The target is a BolA-like protein from Leptospira: MQDIFIEMEKLLRNGLSPSELRIEDFSEQHAGHSGNPTGKTSGTHIRIFITSPEFRGKSLLEQHRSVYRIMDPFLKEWGVHALELKTSTP

The starting nanobody, numbered sequentially along its chain: QVQLQESGGGLVQAGGSLRLSCAASGSILSILYEGWYRQAPGKQRELVAAILNGETIVYANSVKGRFTISRDNAANTVYLQMNSLKPEDTAVYYCNVLGKLPGGGTADYWGQGTQVTVSS

In silico complex, binder last:
Amino acid sequence: MQDIFIEMEKLLRNGLSPSELRIEDFSEQHAGHSGNPTGKTSGTHIRIFITSPEFRGKSLLEQHRSVYRIMDPFLKEWGVHALELKTSTP
Amino acid sequence: QVQLQESGGGLVQAGGSLRLSCAASGSILSILYEGWYRQAPGKQRELVAAILNGETIVYANSVKGRFTISRDNAANTVYLQMNSLKPEDTAVYYCNVLGKLPGGGTADYWGQGTQVTVSS
């Protein structure tokens, strides 16, 4: 399995300078049902907890857009079907 | 101010090759990713190839083994070598760079596109 979490972490650290970053794989909750026809059990459903000083003064929507701008181009090729974001300020 | 300009597109027969170039007119000091997208008529723009953090290369499955992305730092230019071209590769190809701004935030830069047409 390609370790896409390392690349996600590098991009997010370089792009948003987070004080806290956690990337969770919760794909197993969705393996094998109609939303995941490949049967892939990892890397398809990702939750990101990210705390960044760059989120200060931004609405939740703007914070999420900052993360999506960095991540969205690669989700398909990484096999990510769902991306959940929990953003916060330090 | 950064501007991206693509070149190298054109008409080619199936099985042929083209090399696209993307030259930047300015410095982007902190590149998060850079690469190529394409858009065929009636379709959404899709990733073709990208270099992430100056190290890791990602390819769309449809082009793996046929296309190669590379960067010439001295020329401030990103290339896409396209071999074994197929009619389904016909599209406008766009260069894209996402950079980190010195004061915080990111900036998304796009070229104007170059047409690639592959005839059968």

Every structure and binding outcome described here is computed rather than measured.

## Variant 1

With p.Tyr33Asp + p.Leu98Tyr + p.Gly104Asn + p.Gly105Ser, the nanobody scores far below the starting design, which remains the template. No reliable complex is predicted. In the template, Tyr33 (CDR1) hydrogen-bonds to the target's Arg69 backbone and covers its Ile70, Pro73 and Phe74. In CDR3, Leu98 meets target Arg69 and Ile70, and the glycines lie by target Glu54. Aspartate plausibly suits the greasy patch poorly, though any of the replacements could contribute.

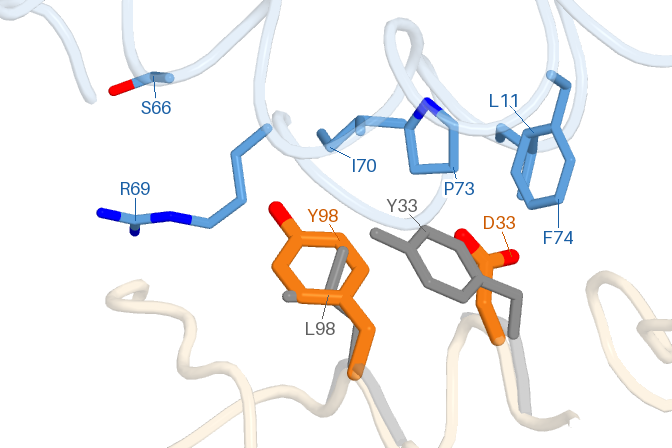
Replacements p.Tyr33Asp + p.Leu98Tyr on the template's pose near target Arg69, Ile70 and Phe74, with old side chains gray, new ones orange and target residues blue. Only one of the repeated predictions is pictured each time, with dashes for its possible hydrogen bonds; the discussion ignores those that don't recur across predictions.

## Variant 2

Replacements p.Tyr33Leu + p.Asn53Gln + p.Leu98Glu give a much poorer predicted binder, with no dependable placement. The template's Asn53 (CDR2) hydrogen-bonds to target Asn14 beside Lys10 and Leu11, and glutamine may overreach. Leucine cannot reproduce Tyr33's side-chain hydrogen bonding, while Glu98 would put charge against target Ile70.

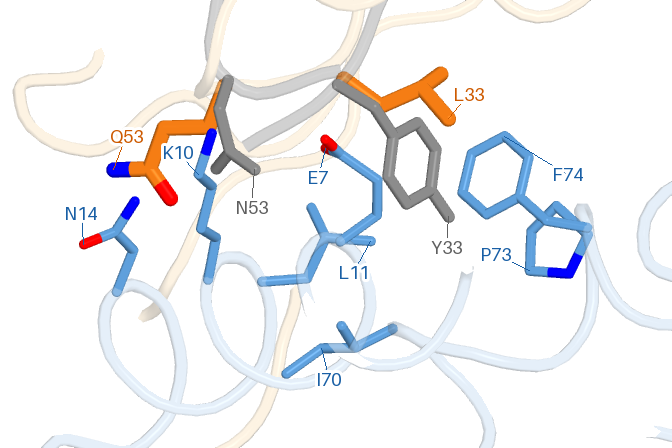
Replacements p.Tyr33Leu + p.Asn53Gln on the template's pose, near target Asn14, Ile70 and Phe74.

## Variant 3

The set p.Leu52Ile + p.Leu98Ile + p.Gly104Lys is predicted to weaken binding greatly, and the complex is uncertain. The template's Leu52 (CDR2) nestles against target Leu11, Phe74 and Trp78. Isoleucine keeps the hydrophobicity but branches nearer the backbone, so shape may matter at either leucine, although Lys104 could also be responsible.

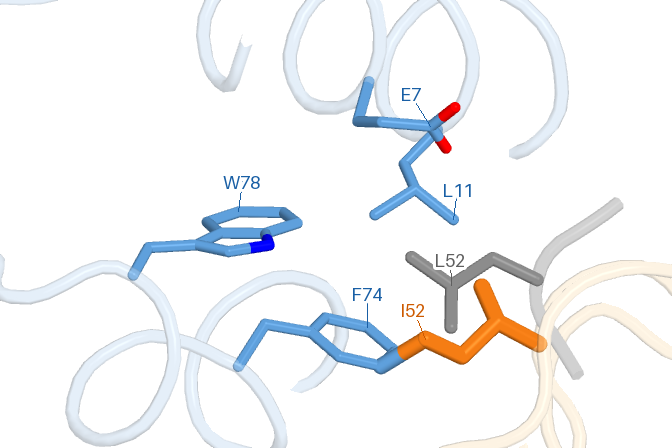
Replacement p.Leu52Ile with target Leu11, Phe74 and Trp78.

## Variant 4

Combining p.Tyr59Phe + p.Thr106Asp yields a design that scores far below the template. The binder's Tyr59 (CDR2) only grazes target Glu77, and Thr106 (CDR3) hydrogen-bonds to target Arg69. Aspartate could pair with that arginine, but no trustworthy complex emerges, and the old contacts do not explain why.

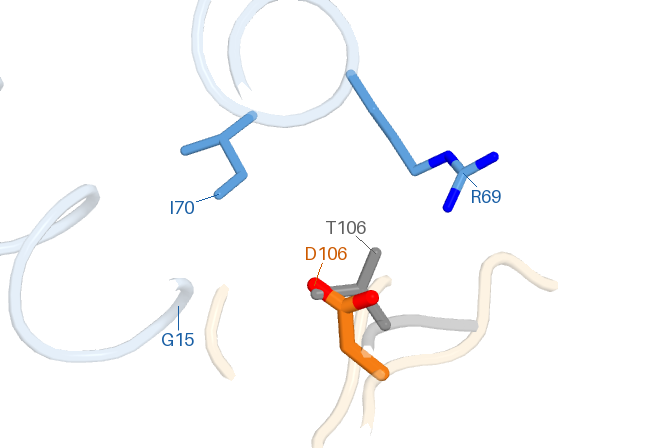
Replacement p.Thr106Asp on the template's pose, near target Arg69 and Ile70.

## Variant 5

The design with p.Leu32Ile + p.Thr56Ser + p.Tyr59Phe is a better predicted binder and becomes the template. Ile32 (CDR1) stays against target Asn14 and Gly15 but loses leucine's contact with Ile70. Ser56 (CDR2) keeps the hydroxyl that bonds to target Glu7, and Phe59 remains peripheral. These contacts offer no clear reason for the gain.

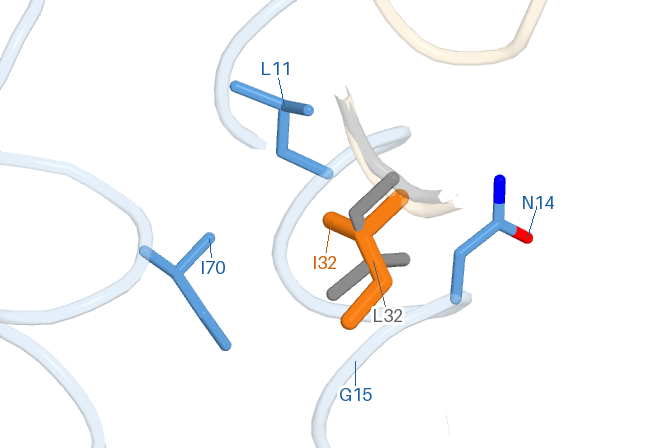
Replacement p.Leu32Ile with target Asn14, Gly15 and Ile70.

## Variant 6

Predicted binding weakens sharply with p.Leu52Met + p.Ser56Arg + p.Gly105Leu, and no convincing arrangement is found. Methionine brings a more flexible chain to the target's Leu11 and Phe74, and arginine replaces the small hydroxyl facing target Glu7. Leucine might also distort CDR3 where Gly105 offers its backbone to target Glu54.

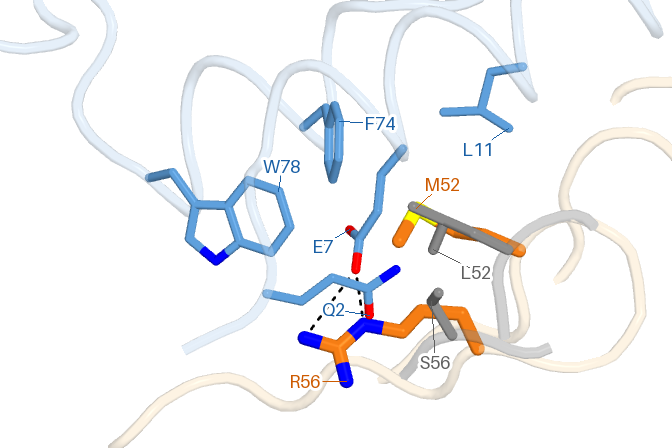
Replacements p.Leu52Met + p.Ser56Arg with target Glu7, Leu11, Phe74 and Trp78.

## Variant 7

Replacements p.Leu52Ile + p.Asn53Ser + p.Thr106Ser + p.Asp108Asn score far below the template. Ile52 no longer reaches target Trp78. Ser53 still bonds to target Asn14 but leaves Lys10 and Leu11, and Ser106 loses threonine's hydrogen bonds to target Arg69. Position 108 (CDR3) skims that arginine before and after. The combined thinning of the interface probably explains the drop.

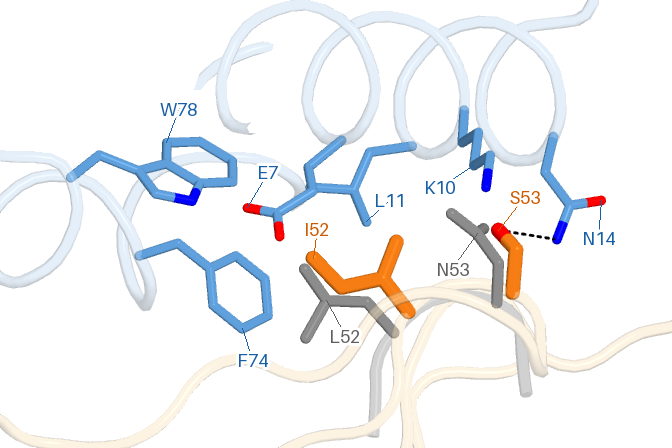
Replacements p.Leu52Ile + p.Asn53Ser with target Lys10, Leu11, Asn14 and Trp78.

## Variant 8

A poorer predicted binder results from p.Ile31Val + p.Ile32Leu + p.Tyr33Ser + p.Asp108Thr. Ser33 retains only target Phe74, giving up Ile70, Pro73 and the bond to the Arg69 backbone. The binder's Leu47 and Ala50 also lose target Phe74, and Leu52 loses target Leu11, although Thr106 gains target Ile70. Leu32 keeps isoleucine's contacts, while positions 31 and 108 contribute little directly. Removing the ring may loosen the whole hydrophobic cluster.

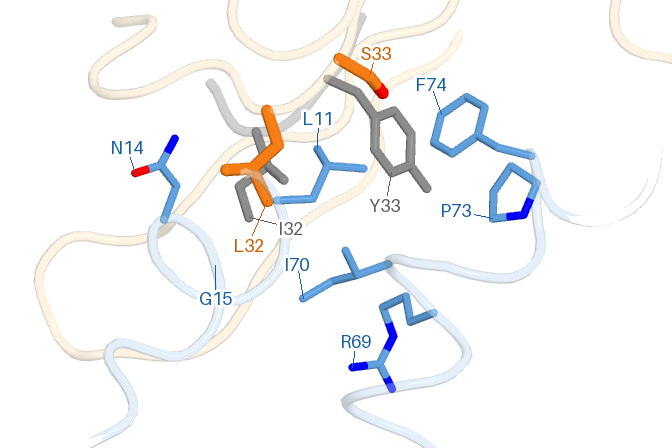
Replacements p.Ile32Leu + p.Tyr33Ser with target Gly15, Arg69, Ile70 and Phe74.

## Variant 9

The set p.Ile32Gln + p.Tyr33Phe + p.Asn53Thr is predicted to weaken binding severely, leaving the nanobody's position unresolved. Phe33 keeps a ring but lacks a donor for the target's Arg69 backbone. Gln32 and Thr53 also alter both side chains flanking target Asn14, so the missing hydroxyl is only one possible cause.

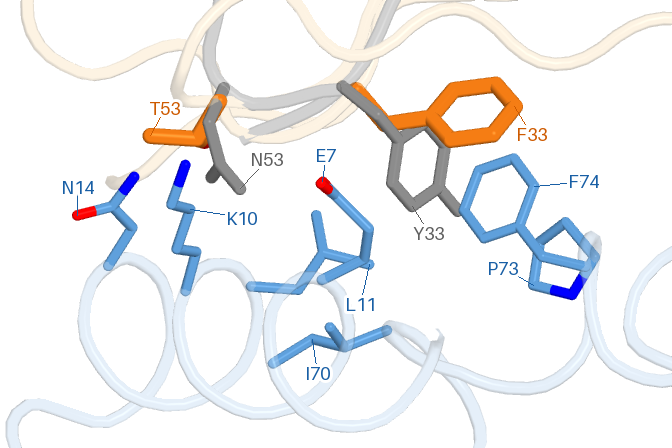
Replacements p.Tyr33Phe + p.Asn53Thr on the template's pose, near target Asn14, Ile70 and Phe74.

## Variant 10

With p.Leu52Val + p.Glu55Gly + p.Lys100Arg, the design scores far below the template. Val52 falls short of target Trp78, and Gly55 (CDR2) forfeits the salt bridge to target Lys10. Arg100 (CDR3) preserves lysine's contacts with target Gly15, Ser17 and Glu54 and adds a bond to the Asn14 backbone. Elsewhere, despite some new contacts, Tyr33 loses its hydrogen bond and Asn53 leaves target Lys10 and Leu11. A weakened CDR2 grip is a plausible explanation.

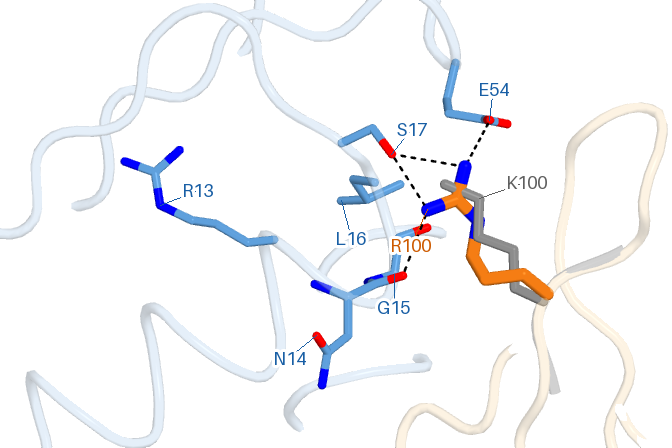
Replacement p.Lys100Arg with target Asn14, Gly15, Ser17 and Glu54.

## Variant 11

The pair p.Leu52Tyr + p.Asp108Tyr makes a much poorer predicted binder, without a credible complex. Tyrosine may be too large for the space Leu52 occupies among target Leu11, Phe74 and Trp78. The effect of a second ring at the edge, by target Arg69, cannot be separated.

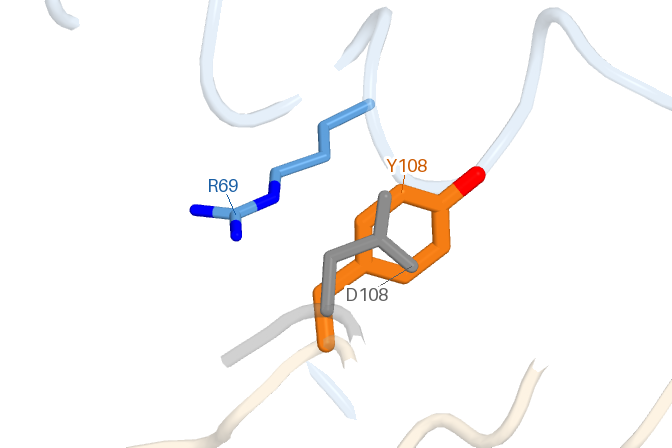
Replacement p.Asp108Tyr on the template's pose, near target Arg69.

## Variant 12

Replacements p.Val58Ile + p.Asp108Asn are predicted to strengthen binding, and both enter the template. In CDR2, Val58 contacts just target Glu77, whereas Ile58 also reaches Phe74 and Trp78. Asn108 stays marginal to target Arg69. The extra carbon against the aromatic rings is the likelier source of the gain, though it is not tested alone.

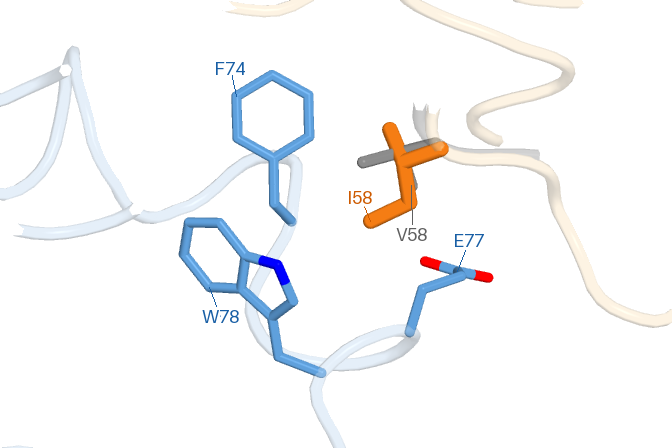
Replacement p.Val58Ile with target Phe74, Glu77 and Trp78.

## Variant 13

The design carrying p.Ile32Leu + p.Glu55Asp + p.Ser56Thr scores below the new template. Asp55 keeps the salt bridge to target Lys10 but sits close to target Glu7, where like charges may repel. Thr56 holds that glutamate but drops the bond that Ser56 now makes to target Gln2. Leu32 adds target Asn14 and Ile70 to its Gly15 contact, and Leu52 regains target Trp78, without net benefit.

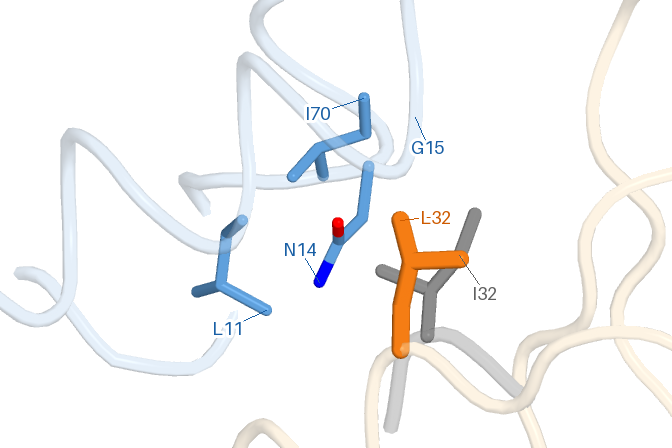
Replacement p.Ile32Leu with target Asn14, Gly15 and Ile70.

## Variant 14

A large predicted weakening of binding follows p.Ile32Leu + p.Ser56Thr + p.Lys100Arg. Leu32 and Thr56 behave as in variant 13. Arg100 keeps the salt bridge to target Glu54 and adds hydrogen bonds to target Ser17 and the Asn14 backbone. The contacts leave the drop unexplained, and show that a busier interface need not score higher.

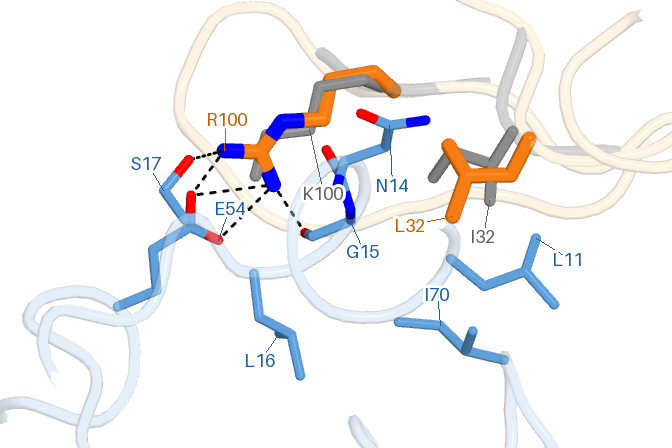
Replacements p.Lys100Arg + p.Ile32Leu with target Asn14, Gly15, Ser17 and Glu54.

## Variant 15

Introducing p.Ile31Val + p.Ile32Leu + p.Ile58Val + p.Lys100Arg gives a poorer predicted binder. Leu32 and Arg100 repeat their expanded contacts, and Val31 (CDR1) has no lasting partner. Val58 retains target Phe74 and Glu77 but yields Trp78, which Leu52 picks up. This fits a preference for isoleucine at 58, although variant 14 keeps it and falls further.

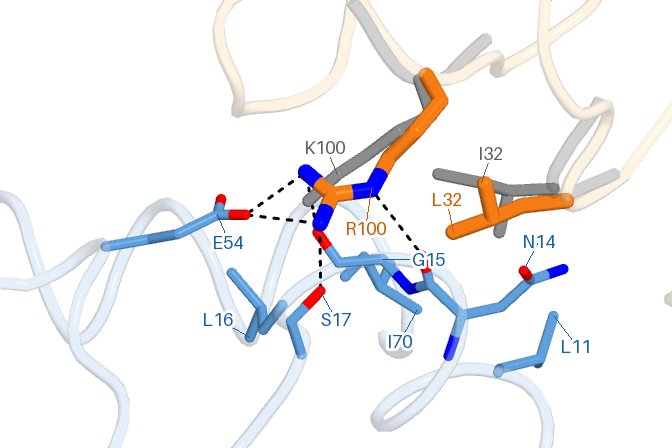
Replacements p.Lys100Arg + p.Ile32Leu with target Asn14, Gly15, Glu54 and Ile70.

## Variant 16

With p.Ser30Asn + p.Tyr33His + p.Ser56Thr + p.Thr106Asp, the design scores above the template and replaces it. His33 trades target Pro73 for Leu11, still covers Ile70 and Phe74, and hydrogen-bonds to the backbones of both Arg69 and Ile70. Ile32 also gains target Ile70. Asp106 forms a salt bridge with target Arg69, which Thr106 only brushes in the previous template. Thr56 keeps target Glu7 but not Gln2, and Asn30 (CDR1) makes no persistent contact.

The compact polar ring and the new charge pair are plausible contributors, but neither is isolated. Phe59 and Asp106, the pair from variant 4, now coexist, so their effect appears to depend on the surrounding sequence.

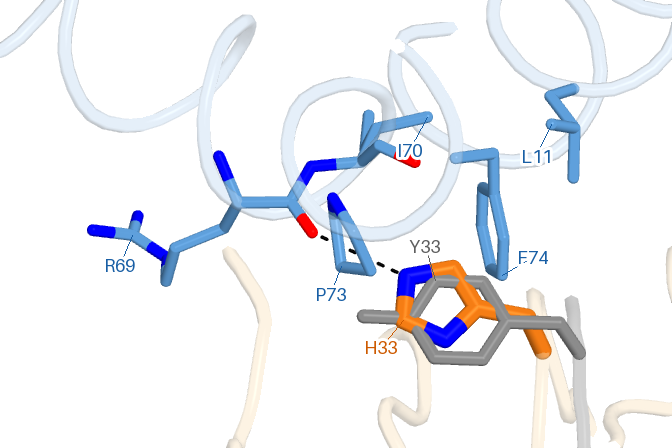
Replacement p.Tyr33His with target Leu11, Arg69, Ile70 and Phe74.

## Variant 17

The pair p.Ile58Gly + p.Leu98Pro is predicted to weaken binding drastically, with no reliable docked structure. Glycine removes the side chain lying on target Phe74, Glu77 and Trp78. Proline replaces the leucine against target Arg69 and Ile70 and may disrupt the strand entering CDR3. Either could suffice.

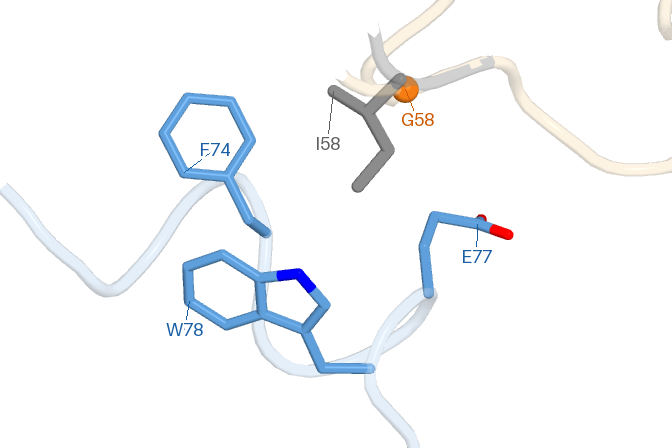
Replacement p.Ile58Gly on the template's pose, near target Phe74, Glu77 and Trp78.

## Variant 18

Replacements p.Ile32Val + p.Leu98Phe + p.Lys100Arg + p.Gly104Ala score far below the template. Val32 exchanges target Ile70 for Asn14, while Phe98 keeps leucine's partners. Arg100 still pairs with target Glu54, but swaps its bond to Ser17 for one to the Gly15 backbone and approaches the positive target Lys58. Ala104 drifts from target Glu54, and Gly105 loses its backbone bond there. Charge repulsion and a shifted CDR3 may both contribute.

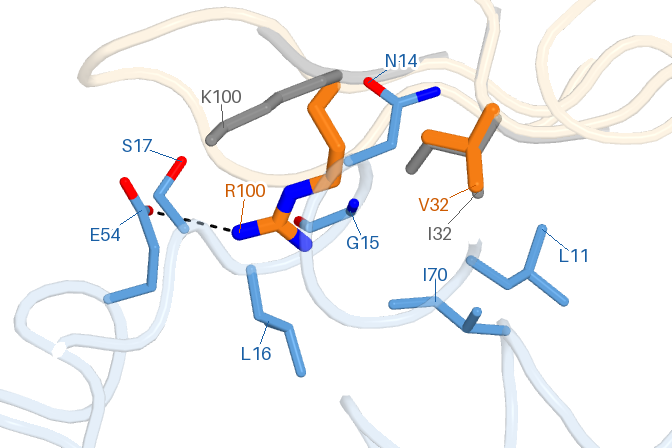
Replacements p.Lys100Arg + p.Ile32Val with target Gly15, Ser17, Glu54 and Ile70.

## What the predictions favor

Variant 16 is the best design overall, scoring far above the start with a confidently modelled interface. It carries p.Ser30Asn + p.Leu32Ile + p.Tyr33His + p.Val58Ile + p.Tyr59Phe + p.Thr106Asp + p.Asp108Asn.

Its sequence is: QVQLQESGGGLVQAGGSLRLSCAASGSILNIIHEGWYRQAPGKQRELVAAILNGETIIFANSVKGRFTISRDNAANTVYLQMNSLKPEDTAVYYCNVLGKLPGGGDANYWGQGTQVTVSS

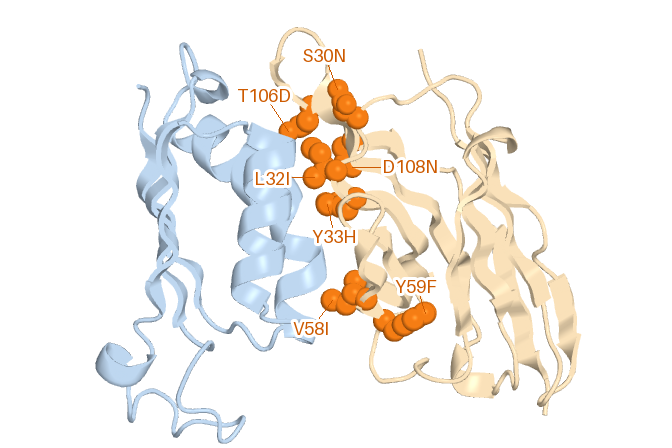
The final complex, with the target pale blue, the binder pale orange and side chains that differ from the start as orange spheres.

The predictions favor close hydrophobic cover of the target's helical patch of Leu11, Ile70, Phe74 and Trp78. The binder supplies Ile32, Leu52, Ile58 and Leu98, supported by Ala50 and framework residues Tyr37 and Leu47. Position 33 appears to want a ring that can also hydrogen-bond to the target backbone, with histidine in the best design.

Around this patch, the models favor matched polar partners: binder Glu55 for target Lys10, Lys100 for target Glu54, Asp106 for target Arg69, Asn53 for target Asn14, and serine or threonine at 56 for target Glu7. Binder Gly105 and Asn61 add backbone hydrogen bonds to target Glu54 and Glu77, respectively.

Every variant that replaces binder Leu52, Asn53, Glu55, Leu98, Lys100, Gly104 or Gly105 scores below its template, as does every return to Leu32. Because replacements always come in groups, these are cautions rather than proven individual effects. The predictions argue against shrinking or crowding the hydrophobic center, removing the ring at 33, bringing like charges together, or enlarging Lys100 to arginine merely to add hydrogen bonds.